Engineer: The target is N-acetyltransferase domain-containing protein, and the binder is a small designed protein.
Target sequence: MINIRKSHREDGDRVLEIWRNAVLATHDFLSPTDYAEITGEVRDFLPDAPLLLAVDENDRPLGFMLLNDSHMEALFIDPAHHGKGIGRGLVEYALGLSPFLTTDVNEQNEQASAFYLHLGFVKTGRSEQDGQGRPYPLLHLQFRAQRSI
Starting binder sequence: MSEAEIKYKVVNFLIENGPSKLREYAKENGIELSEETIEDYIEKFFKFMSSAPFGFKYSKRRLQ

Structure prediction before any mutation:
């Protein structure tokens, strides 16, 4: 049984563990230098961020998202728990709060874009660089309510 | 209030509201921050929010 709840400060170490496991599994396109810089930036803030967590029956976090109004800034699922519908559950929770949901995904992370397209997101744009000017293009995605139930 | 509790409140505020009212927020909540510390939080905030989310779970069920 998977429940969704808001994060607390005490979840911070587990949240970082999920982030690290997920990125190591899916982002081999990052240079070691960029990975180290991003890790530092994430470690400084993510444990204290106001996240929505998917938790198991023992209240252990299995995945999380950072939802800022109608924009999903981040979605990460512990790869040890793939195949349990956790990512879909978090996105559906966000859609229950607003029918207008957007997110960005690294173009080089084709599995993530396929996931979003399957759920009913469409590409609305592209940036050549990330928010700090690193050469990792982003796809801009928007949920289209009429293409998903 | 501990340093960890202060950081939690400041980071939550920054993510929910952005940096422009941080000094006002700190004053209203009795949080004493040096100007150097405020600028450090704001710099780290922008770096964090500008890091593209760099992970997505690998999913295979119906792509879950």
């Amino acid at each position: 049984m998977i429940n969704i709840r808001k994060s607390h400060r005490e979840d911070g170490d587990r949240v970082l563990e999920i982030w690290r496991n997920a990125v190591l599994a899916t982002h081999d396109f990052l240079s070691p230098t960029d990975y180290a810089e991003i890790t530092g930036e994430v470690r400084d803030f993510l444990p204290d961020a106001p996240l929505l967590l998917a938790v198991d029956e023992n209240d252990r976090p299995l995945g999380f998202m950072l939802l800022n109004d109608s924009h999903m800034e981040a979605l990460f699922i512990d790869p040890a728990h793939h195949g349990k519908g956790i990512g879909r559950g978090l996105v559906e929770y966000a859609l229950g709060l607003s029918p207008f949901l957007t997110t960005d995904v690294n173009e080089q992370n084709e599995q993530a874009s396929a996931f979003y397209l399957h759920l009913g997101f469409v590409k609305t744009g592209r940036s050549e660089q990330d928010g700090q000017g690193r050469p990792y293009p982003l796809l801009h995605l928007q949920f289209r309510a009429q293409r998903s139930i | 209030m501990s340093e960890a509790e202060i950081k939690y409140k400041v980071v939550n505020f920054l993510i929910e509201n952005g940096p422009s009212k941080l000094r006002e927020y700190a004053k209203e909540n009795g949080i004493e921050l040096s100007e150097e510390t405020i600028e450090d939080y704001i710099e780290k905030f922008f770096k964090f929010m500008s890091s593209a989310p760099f992970g997505f779970k690998y999913s295979k069920r119906r792509l879950q």

Analyst: Structures and binding effects alike are computed inferences here, not measurements.

Engineer: The first step makes two mutations near the end of the binder's helix 3 and in the loop after it: Ala52→Pro and Phe56→Gly. Compare this variant with the starting design: which is predicted to bind the target more tightly?

Analyst: Neither; the predictions rate them about equal, so the starting design remains the working design. Ala52 rests against the target's Asp130. Pro52 keeps that contact and adds the target's Ile38, while Gly56 only grazes Asp104, where Phe56 had no steady partner. Binder Tyr8 and Glu16 each lose a contact, with the target's His8 and Pro50. Small gains and losses may simply offset each other.

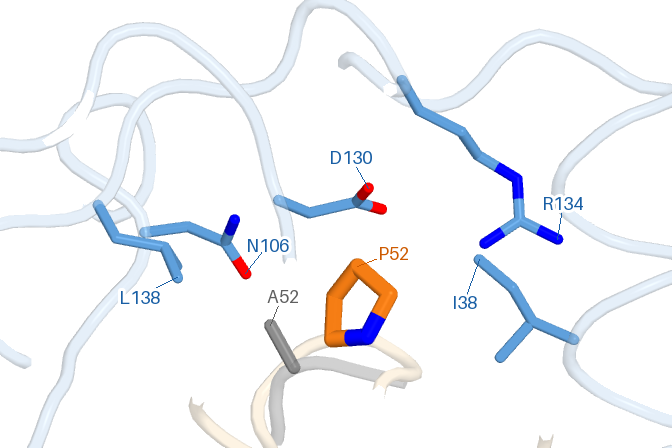
Close-up of Ala52→Pro, with the old side chain gray, the new one orange and the target's Ile38, Asn106, Asp130, Arg134 and Leu138 blue. Dashes in these pictures mark polar contacts in a single prediction; the text follows the consensus of the predictions, so the two can differ.

Engineer: Next come Tyr8→Gln in helix 1 and Arg62→Asn in the tail. Briefly: what happens to predicted binding?

Analyst: It is badly impaired, and the working design stays. Tyr8 lies against the target's His8, Arg9 and Asp48; Arg62 has no steady contact. The variant has no reliable predicted placement, so its new contacts can't be read. Losing Tyr8's broad aromatic ring is a plausible cause, but the two mutations aren't separated.

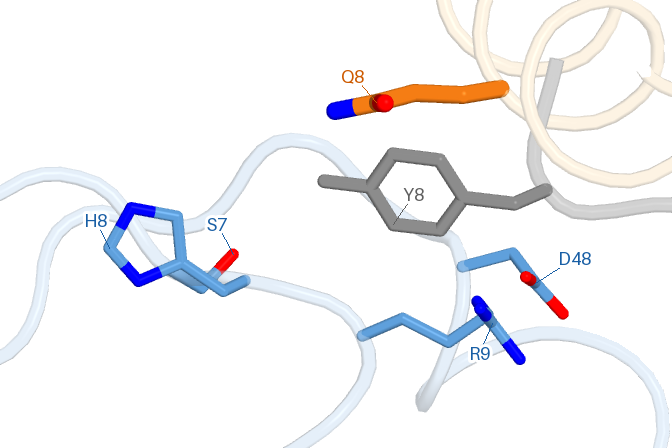
Close-up of Tyr8→Gln beside the target's Ser7, His8, Arg9 and Asp48.

Engineer: Now a single mutation in helix 3, Lys44→Met. True or false: relative to the working design, it is predicted to favor binding.

Analyst: False; it is predicted to disfavor binding, and by a large margin. The mutation is dropped. Lys44 sits against the target's Asp44 and Phe45, so its positive charge has an acidic neighbor. Met44 is similar in length but uncharged, and losing that charge may be what hurts. The model finds no dependable placement for the variant, so that remains an inference.

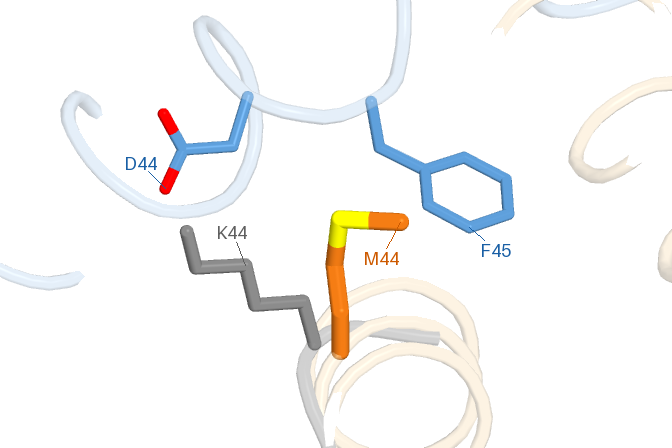
Close-up of Lys44→Met beside the target's Asp44 and Phe45.

Engineer: Back to the loop after helix 3, with Phe56→Pro alone. Could it cost the binder some of its predicted grip?

Analyst: No, the predicted grip stays about as before, and the working design is unchanged. Neither Phe56 nor Pro56 holds a steady contact with the target, which fits the flat result. The one listed loss is elsewhere: binder Ser50 no longer meets the target's Gln132.

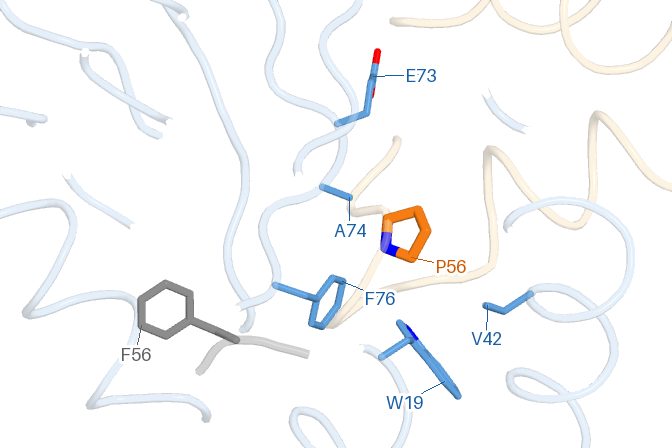
Close-up of Phe56→Pro, the old binder laid onto the new pose, with the target's Trp19, Val42, Glu73, Ala74 and Phe76.

Engineer: This step pairs Ala4→Ser in helix 1 with Ala52→Gly in helix 3. How does the variant compare with the working design in predicted affinity?

Analyst: It matches the working design closely, so neither mutation is carried forward. Residue 4 merely brushes the target's Arg9, as alanine or as serine. At position 52, Ala's contact with Asp130 gives way to faint touches on Asp130, Gly131 and Leu138. Both residues are small, and little seems to depend on either.

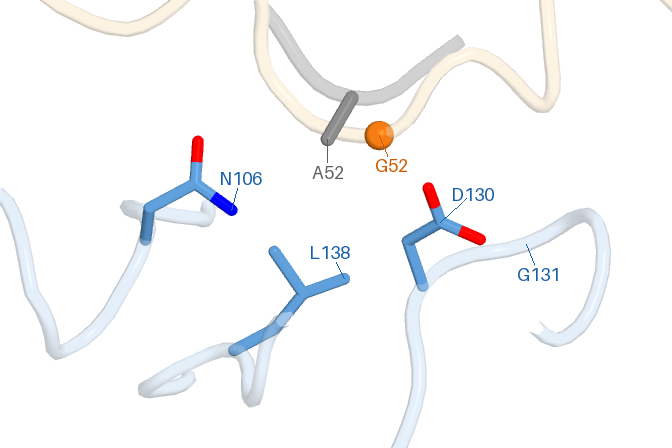
Close-up of Ala52→Gly beside the target's Asn106, Asp130, Gly131 and Leu138.

Engineer: Position 52 again, now Ala52→Ile, together with Lys57→Arg in the following loop. Does this pair leave predicted binding unchanged?

Analyst: No, predicted binding goes up, and both mutations enter the working design. The binder settles in a shifted pose. Ala52 met Asp130; Ile52 instead lies against the target's Val42 and Ala74, a greasy setting that should suit a larger apolar side chain. Arg57 only skims Asp104 and Asn106, where Lys57 had no steady contact. Ile52 looks the likelier contributor, but the pair was not split. Tyr8 loses its contact with the target's His8.

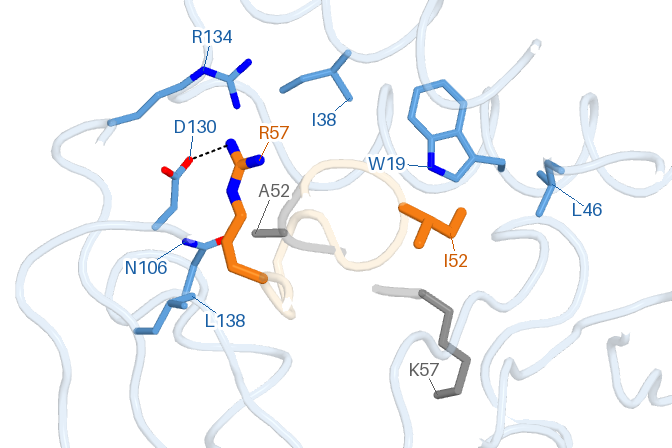
Close-up of Lys57→Arg and Ala52→Ile, the old binder laid onto the new pose, with the target's Trp19, Ile38, Leu46, Asn106, Asp130, Arg134 and Leu138.

Engineer: The next two are Val11→Leu in helix 1 and Gly55→Asn in the loop after helix 3. Compare the variant with the working design: which is predicted to bind more tightly?

Analyst: The working design, by a wide margin, so it stands. Val11 nestles against the target's Phe45 and Asp48, while Gly55 just grazes His27. Both replacements are bulkier, and one or both may fit poorly. With no trustworthy pose for the variant, the contacts can't say which.

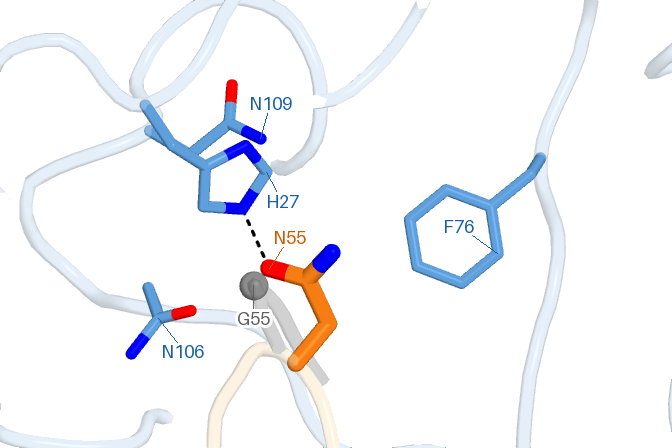
Close-up of Gly55→Asn beside the target's His27, Phe76, Asn106 and Asn109.

Engineer: Helix 1 again: Asn12→Gln and Glu16→Leu. Briefly: what do they do to predicted binding?

Analyst: They improve it, and both are kept. Gln12 preserves what Asn12 did: its side chain hydrogen-bonds to the backbone of the target's Asp48, and it also touches Pro50. Residue 16 meets Pro50 before and after. Leucine's apolar side chain plausibly suits proline better than a charged glutamate does, though the gain belongs to the pair.

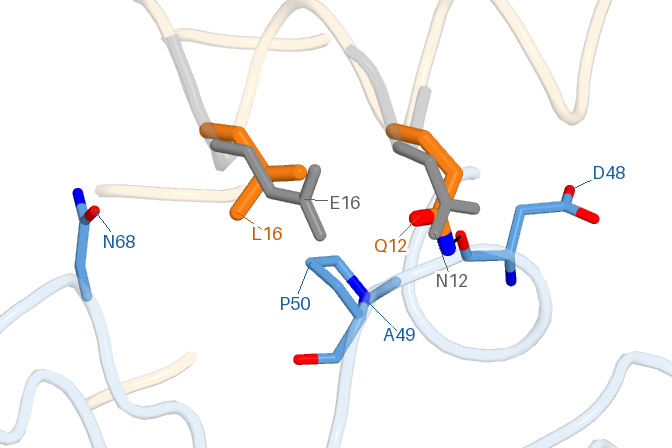
Close-up of Asn12→Gln and Glu16→Leu beside the target's Asp48, Ala49, Pro50 and Asn68.

Engineer: Phe56→Gly returns, this time alone and in the updated working design. True or false: it is predicted to favor binding.

Analyst: True, and Gly56 joins the working design. In the shifted pose, Phe56 had been leaning on the target's Ala112 and Tyr116. Gly56 gives that up for light touches on Glu73 and Gly131, the pose moves again, and binder Arg57 now reaches the target's His71. Removing a bulky ring may let the loop settle better. The same mutation brought no gain earlier, alongside Pro52, so its value seems to depend on the surrounding design.

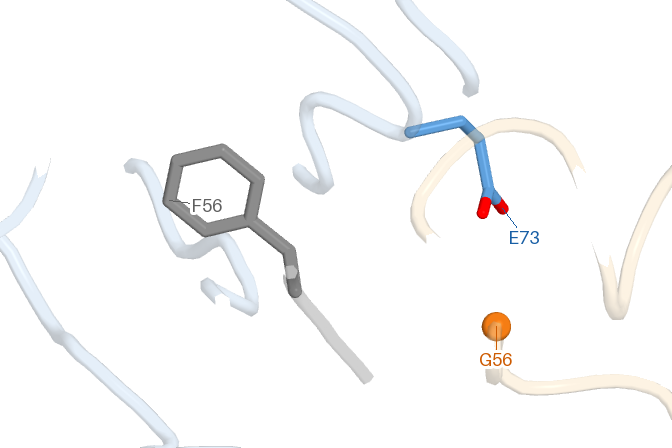
Close-up of Phe56→Gly, the old binder laid onto the new pose, with the target's Glu73.

Engineer: Now Ser51→Tyr, in helix 3. Could it cost the binder some of its predicted grip?

Analyst: Yes, the predicted grip loosens, so Ser51 stays. Ser51 touches the target's Ile38 and hydrogen-bonds to Glu41 and Gln132. Tyr51 finds more partners, including hydrogen bonds to Glu37 and Arg134, and Lys44 gains a salt bridge with the target's Asp44. But the pose shifts and binder Ile15 loses Leu66. The added contacts don't explain the decline; tyrosine's size may disturb a fit that small serine allows.

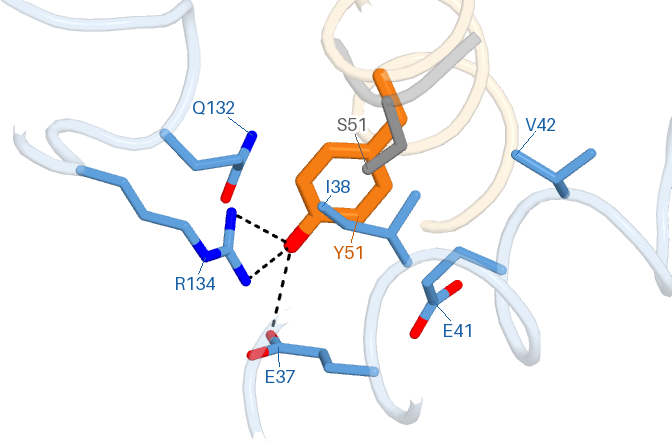
Close-up of Ser51→Tyr beside the target's Glu37, Ile38, Glu41, Val42, Gln132 and Arg134.

Engineer: In the loop, Arg57→Lys restores the original residue. How does that variant compare with the working design in predicted affinity?

Analyst: It matches the working design closely, and Arg57 is retained. Arg57 lies along the target's His71 and forms a salt bridge with Glu73. Lys57 has only glancing contact with His27, Asp104 and Asn109 in a shifted pose. The positive charge remains, which may be enough here; the Arg57 contacts themselves appear dispensable.

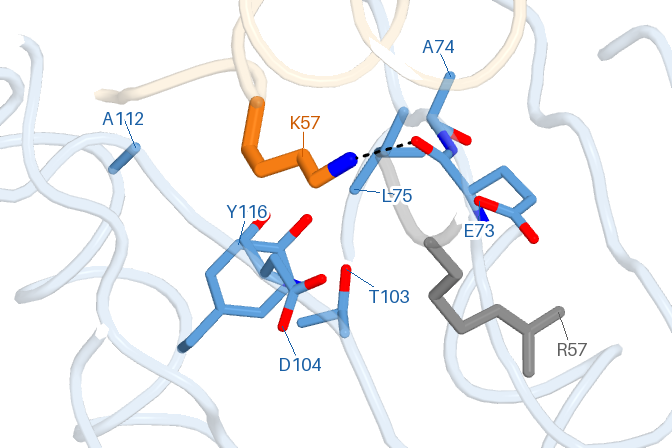
Close-up of Arg57→Lys, the old binder laid onto the new pose, with the target's Glu73, Ala74, Leu75, Thr103, Asp104, Ala112 and Tyr116.

Engineer: This step combines Lys7→Ala in helix 1 with Arg57→Trp in the loop. Does it leave predicted binding unchanged?

Analyst: No, predicted binding goes down, and both mutations are rejected. Lys7's side chain hydrogen-bonds to the backbone of the target's Asp44 and forms a salt bridge with Asp48; Ala7 only brushes Asp48. Trp57 loses the His71 and Glu73 contacts and grazes Asp104. Binder Tyr41 also loses the target's Phe45 as the pose shifts. Both mutations remove positive charge near acidic residues, a likely handicap, but their shares are unknown.

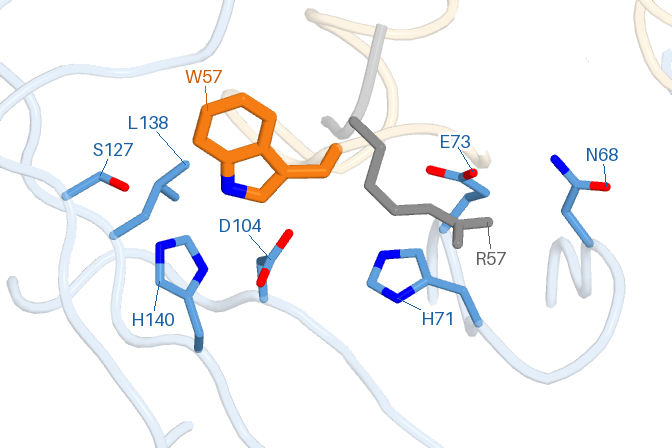
Close-up of Arg57→Trp beside the target's Asn68, His71, Glu73, Asp104, Ser127, Leu138 and His140.

Engineer: A single mutation in helix 3 follows: Phe48→Tyr. Compare it with the working design: which is predicted to bind more tightly?

Analyst: The working design, by far, so Phe48 stays. Phe48 fills a greasy patch formed by the target's Val42, Phe45, Leu46 and Leu66. Tyr48 keeps the first three but loses Leu66, and binder Tyr41 loses Phe45 in the shifted pose. The added polar hydroxyl probably sits badly among these apolar side chains.

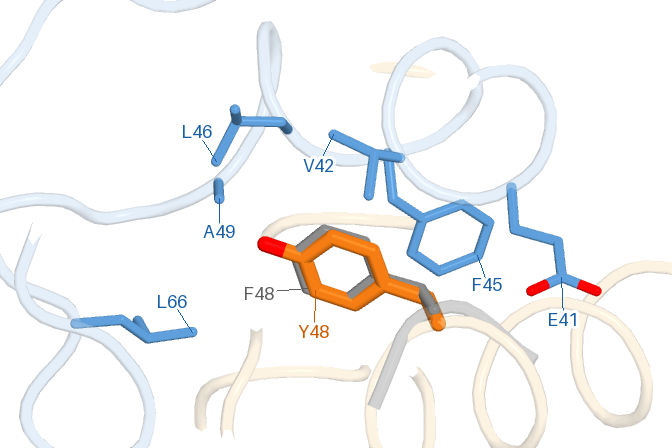
Close-up of Phe48→Tyr beside the target's Glu41, Val42, Phe45, Leu46, Ala49 and Leu66.

Engineer: Next, Ile15→Asn in helix 1 is joined by Arg57→Lys. Briefly: what is the effect on predicted binding?

Analyst: It is severely impaired, and neither mutation is adopted. Ile15 touches the target's Ala49, Pro50 and Leu66; Asn15 keeps only Pro50. Binder Leu14 and Tyr41 both lose Phe45, despite a new salt bridge from Lys7 to the target's Asp44. Since Arg57→Lys alone was nearly neutral, suspicion falls on Asn15, whose polar side chain is a poor match for that apolar surface.

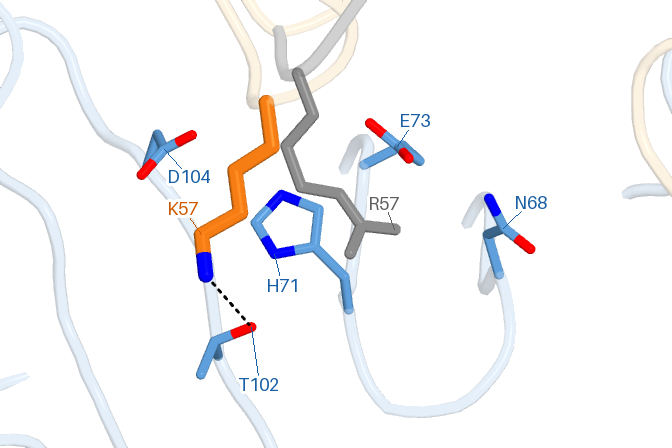
Close-up of Arg57→Lys beside the target's Asn68, His71, Glu73, Thr102 and Asp104.

Engineer: Gly55→Glu tests the loop position by itself. True or false: it is predicted to favor binding.

Analyst: False; it is predicted to disfavor binding, so Gly55 remains. Gly55 lightly touches the target's Asp104 and Leu138. Glu55 has no steady contact, the pose shifts, and Arg57 loses His71. A larger, negatively charged side chain near Asp104 is a plausible problem.

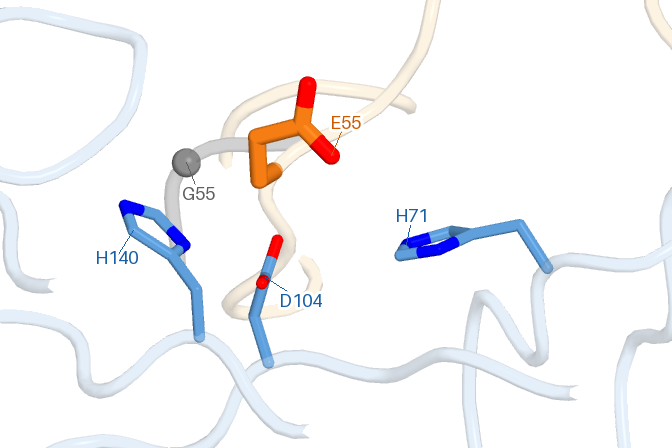
Close-up of Gly55→Glu, the old binder laid onto the new pose, with the target's His71, Asp104 and His140.

Engineer: Tyr8→Gln comes back, now with Gly56→Ile. Could this pair cost the binder some of its predicted grip?

Analyst: Yes, the predicted grip loosens, and the working design is unchanged. Gln8 still meets the target's Arg9 and Asp48, as Tyr8 did. Ile56 loses Gly56's faint touches on Glu73 and Gly131, and Arg57 loses His71 in a shifted pose. Bulk at 56 may disturb the loop, but Gln8 could also contribute.

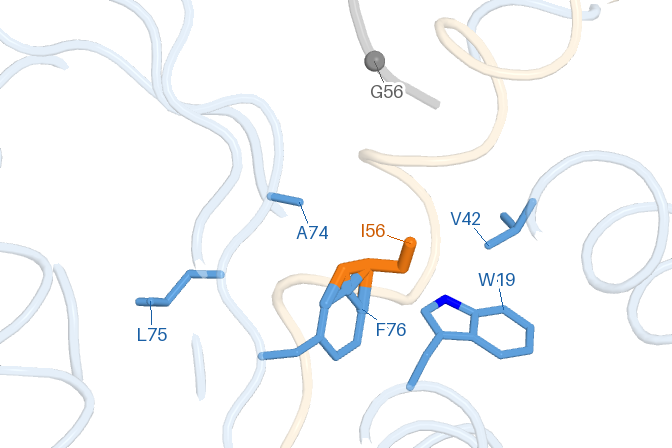
Close-up of Gly56→Ile, the old binder laid onto the new pose, with the target's Trp19, Val42, Ala74, Leu75 and Phe76.

Engineer: That was the last step. Which design is the overall best?

Analyst: The one carrying Asn12→Gln, Glu16→Leu, Ala52→Ile, Phe56→Gly and Lys57→Arg. It is predicted to bind far better than the starting design.
Final binder sequence: MSEAEIKYKVVQFLILNGPSKLREYAKENGIELSEETIEDYIEKFFKFMSSIPFGGRYSKRRLQ

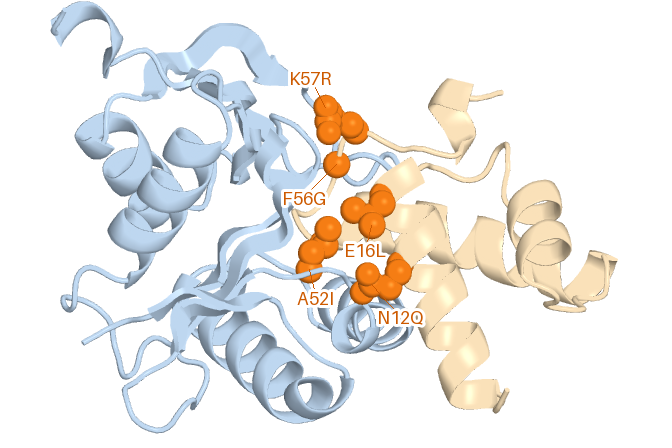
The whole final complex, target pale blue and binder pale orange, with the side chains that differ from the start shown as orange spheres.

Engineer: What does this target want from a binder?

Analyst: The predictions favor two helices gripping an apolar patch edged with acidic residues. The target's Phe45 is central, touched by binder Val11, Leu14, Tyr41, Lys44, Phe45 and Phe48. Keep position 48 aromatic and free of a hydroxyl, and position 15 apolar against Ala49, Pro50 and Leu66. Leucine at 16 suits Pro50, and isoleucine at 52 suits Val42, Ala74 and Phe76, though each arrived with a partner mutation.

Engineer: And the polar positions?

Analyst: Keep lysine at 44, near the target's Asp44. Lysine at 7 also looks valuable beside Asp44 and Asp48, though its loss was only tested together with Trp57. Gln12 keeps the link to Asp48's backbone, and small Ser51 serves Glu41 and Gln132 better than bulky tyrosine does. Tyr8 is worth keeping, with some doubt, since both glutamine tests included another mutation.

Engineer: What about the loop, and what should be avoided?

Analyst: The predictions favor glycine at 55 and, in the final setting, at 56. Position 57 accepts arginine or lysine. Avoid glutamate at 55, polar replacements in the apolar core, and the loss of positive charge facing the acidic rim. Don't judge a mutation by its number of contacts: Tyr51 gained several and still fared worse.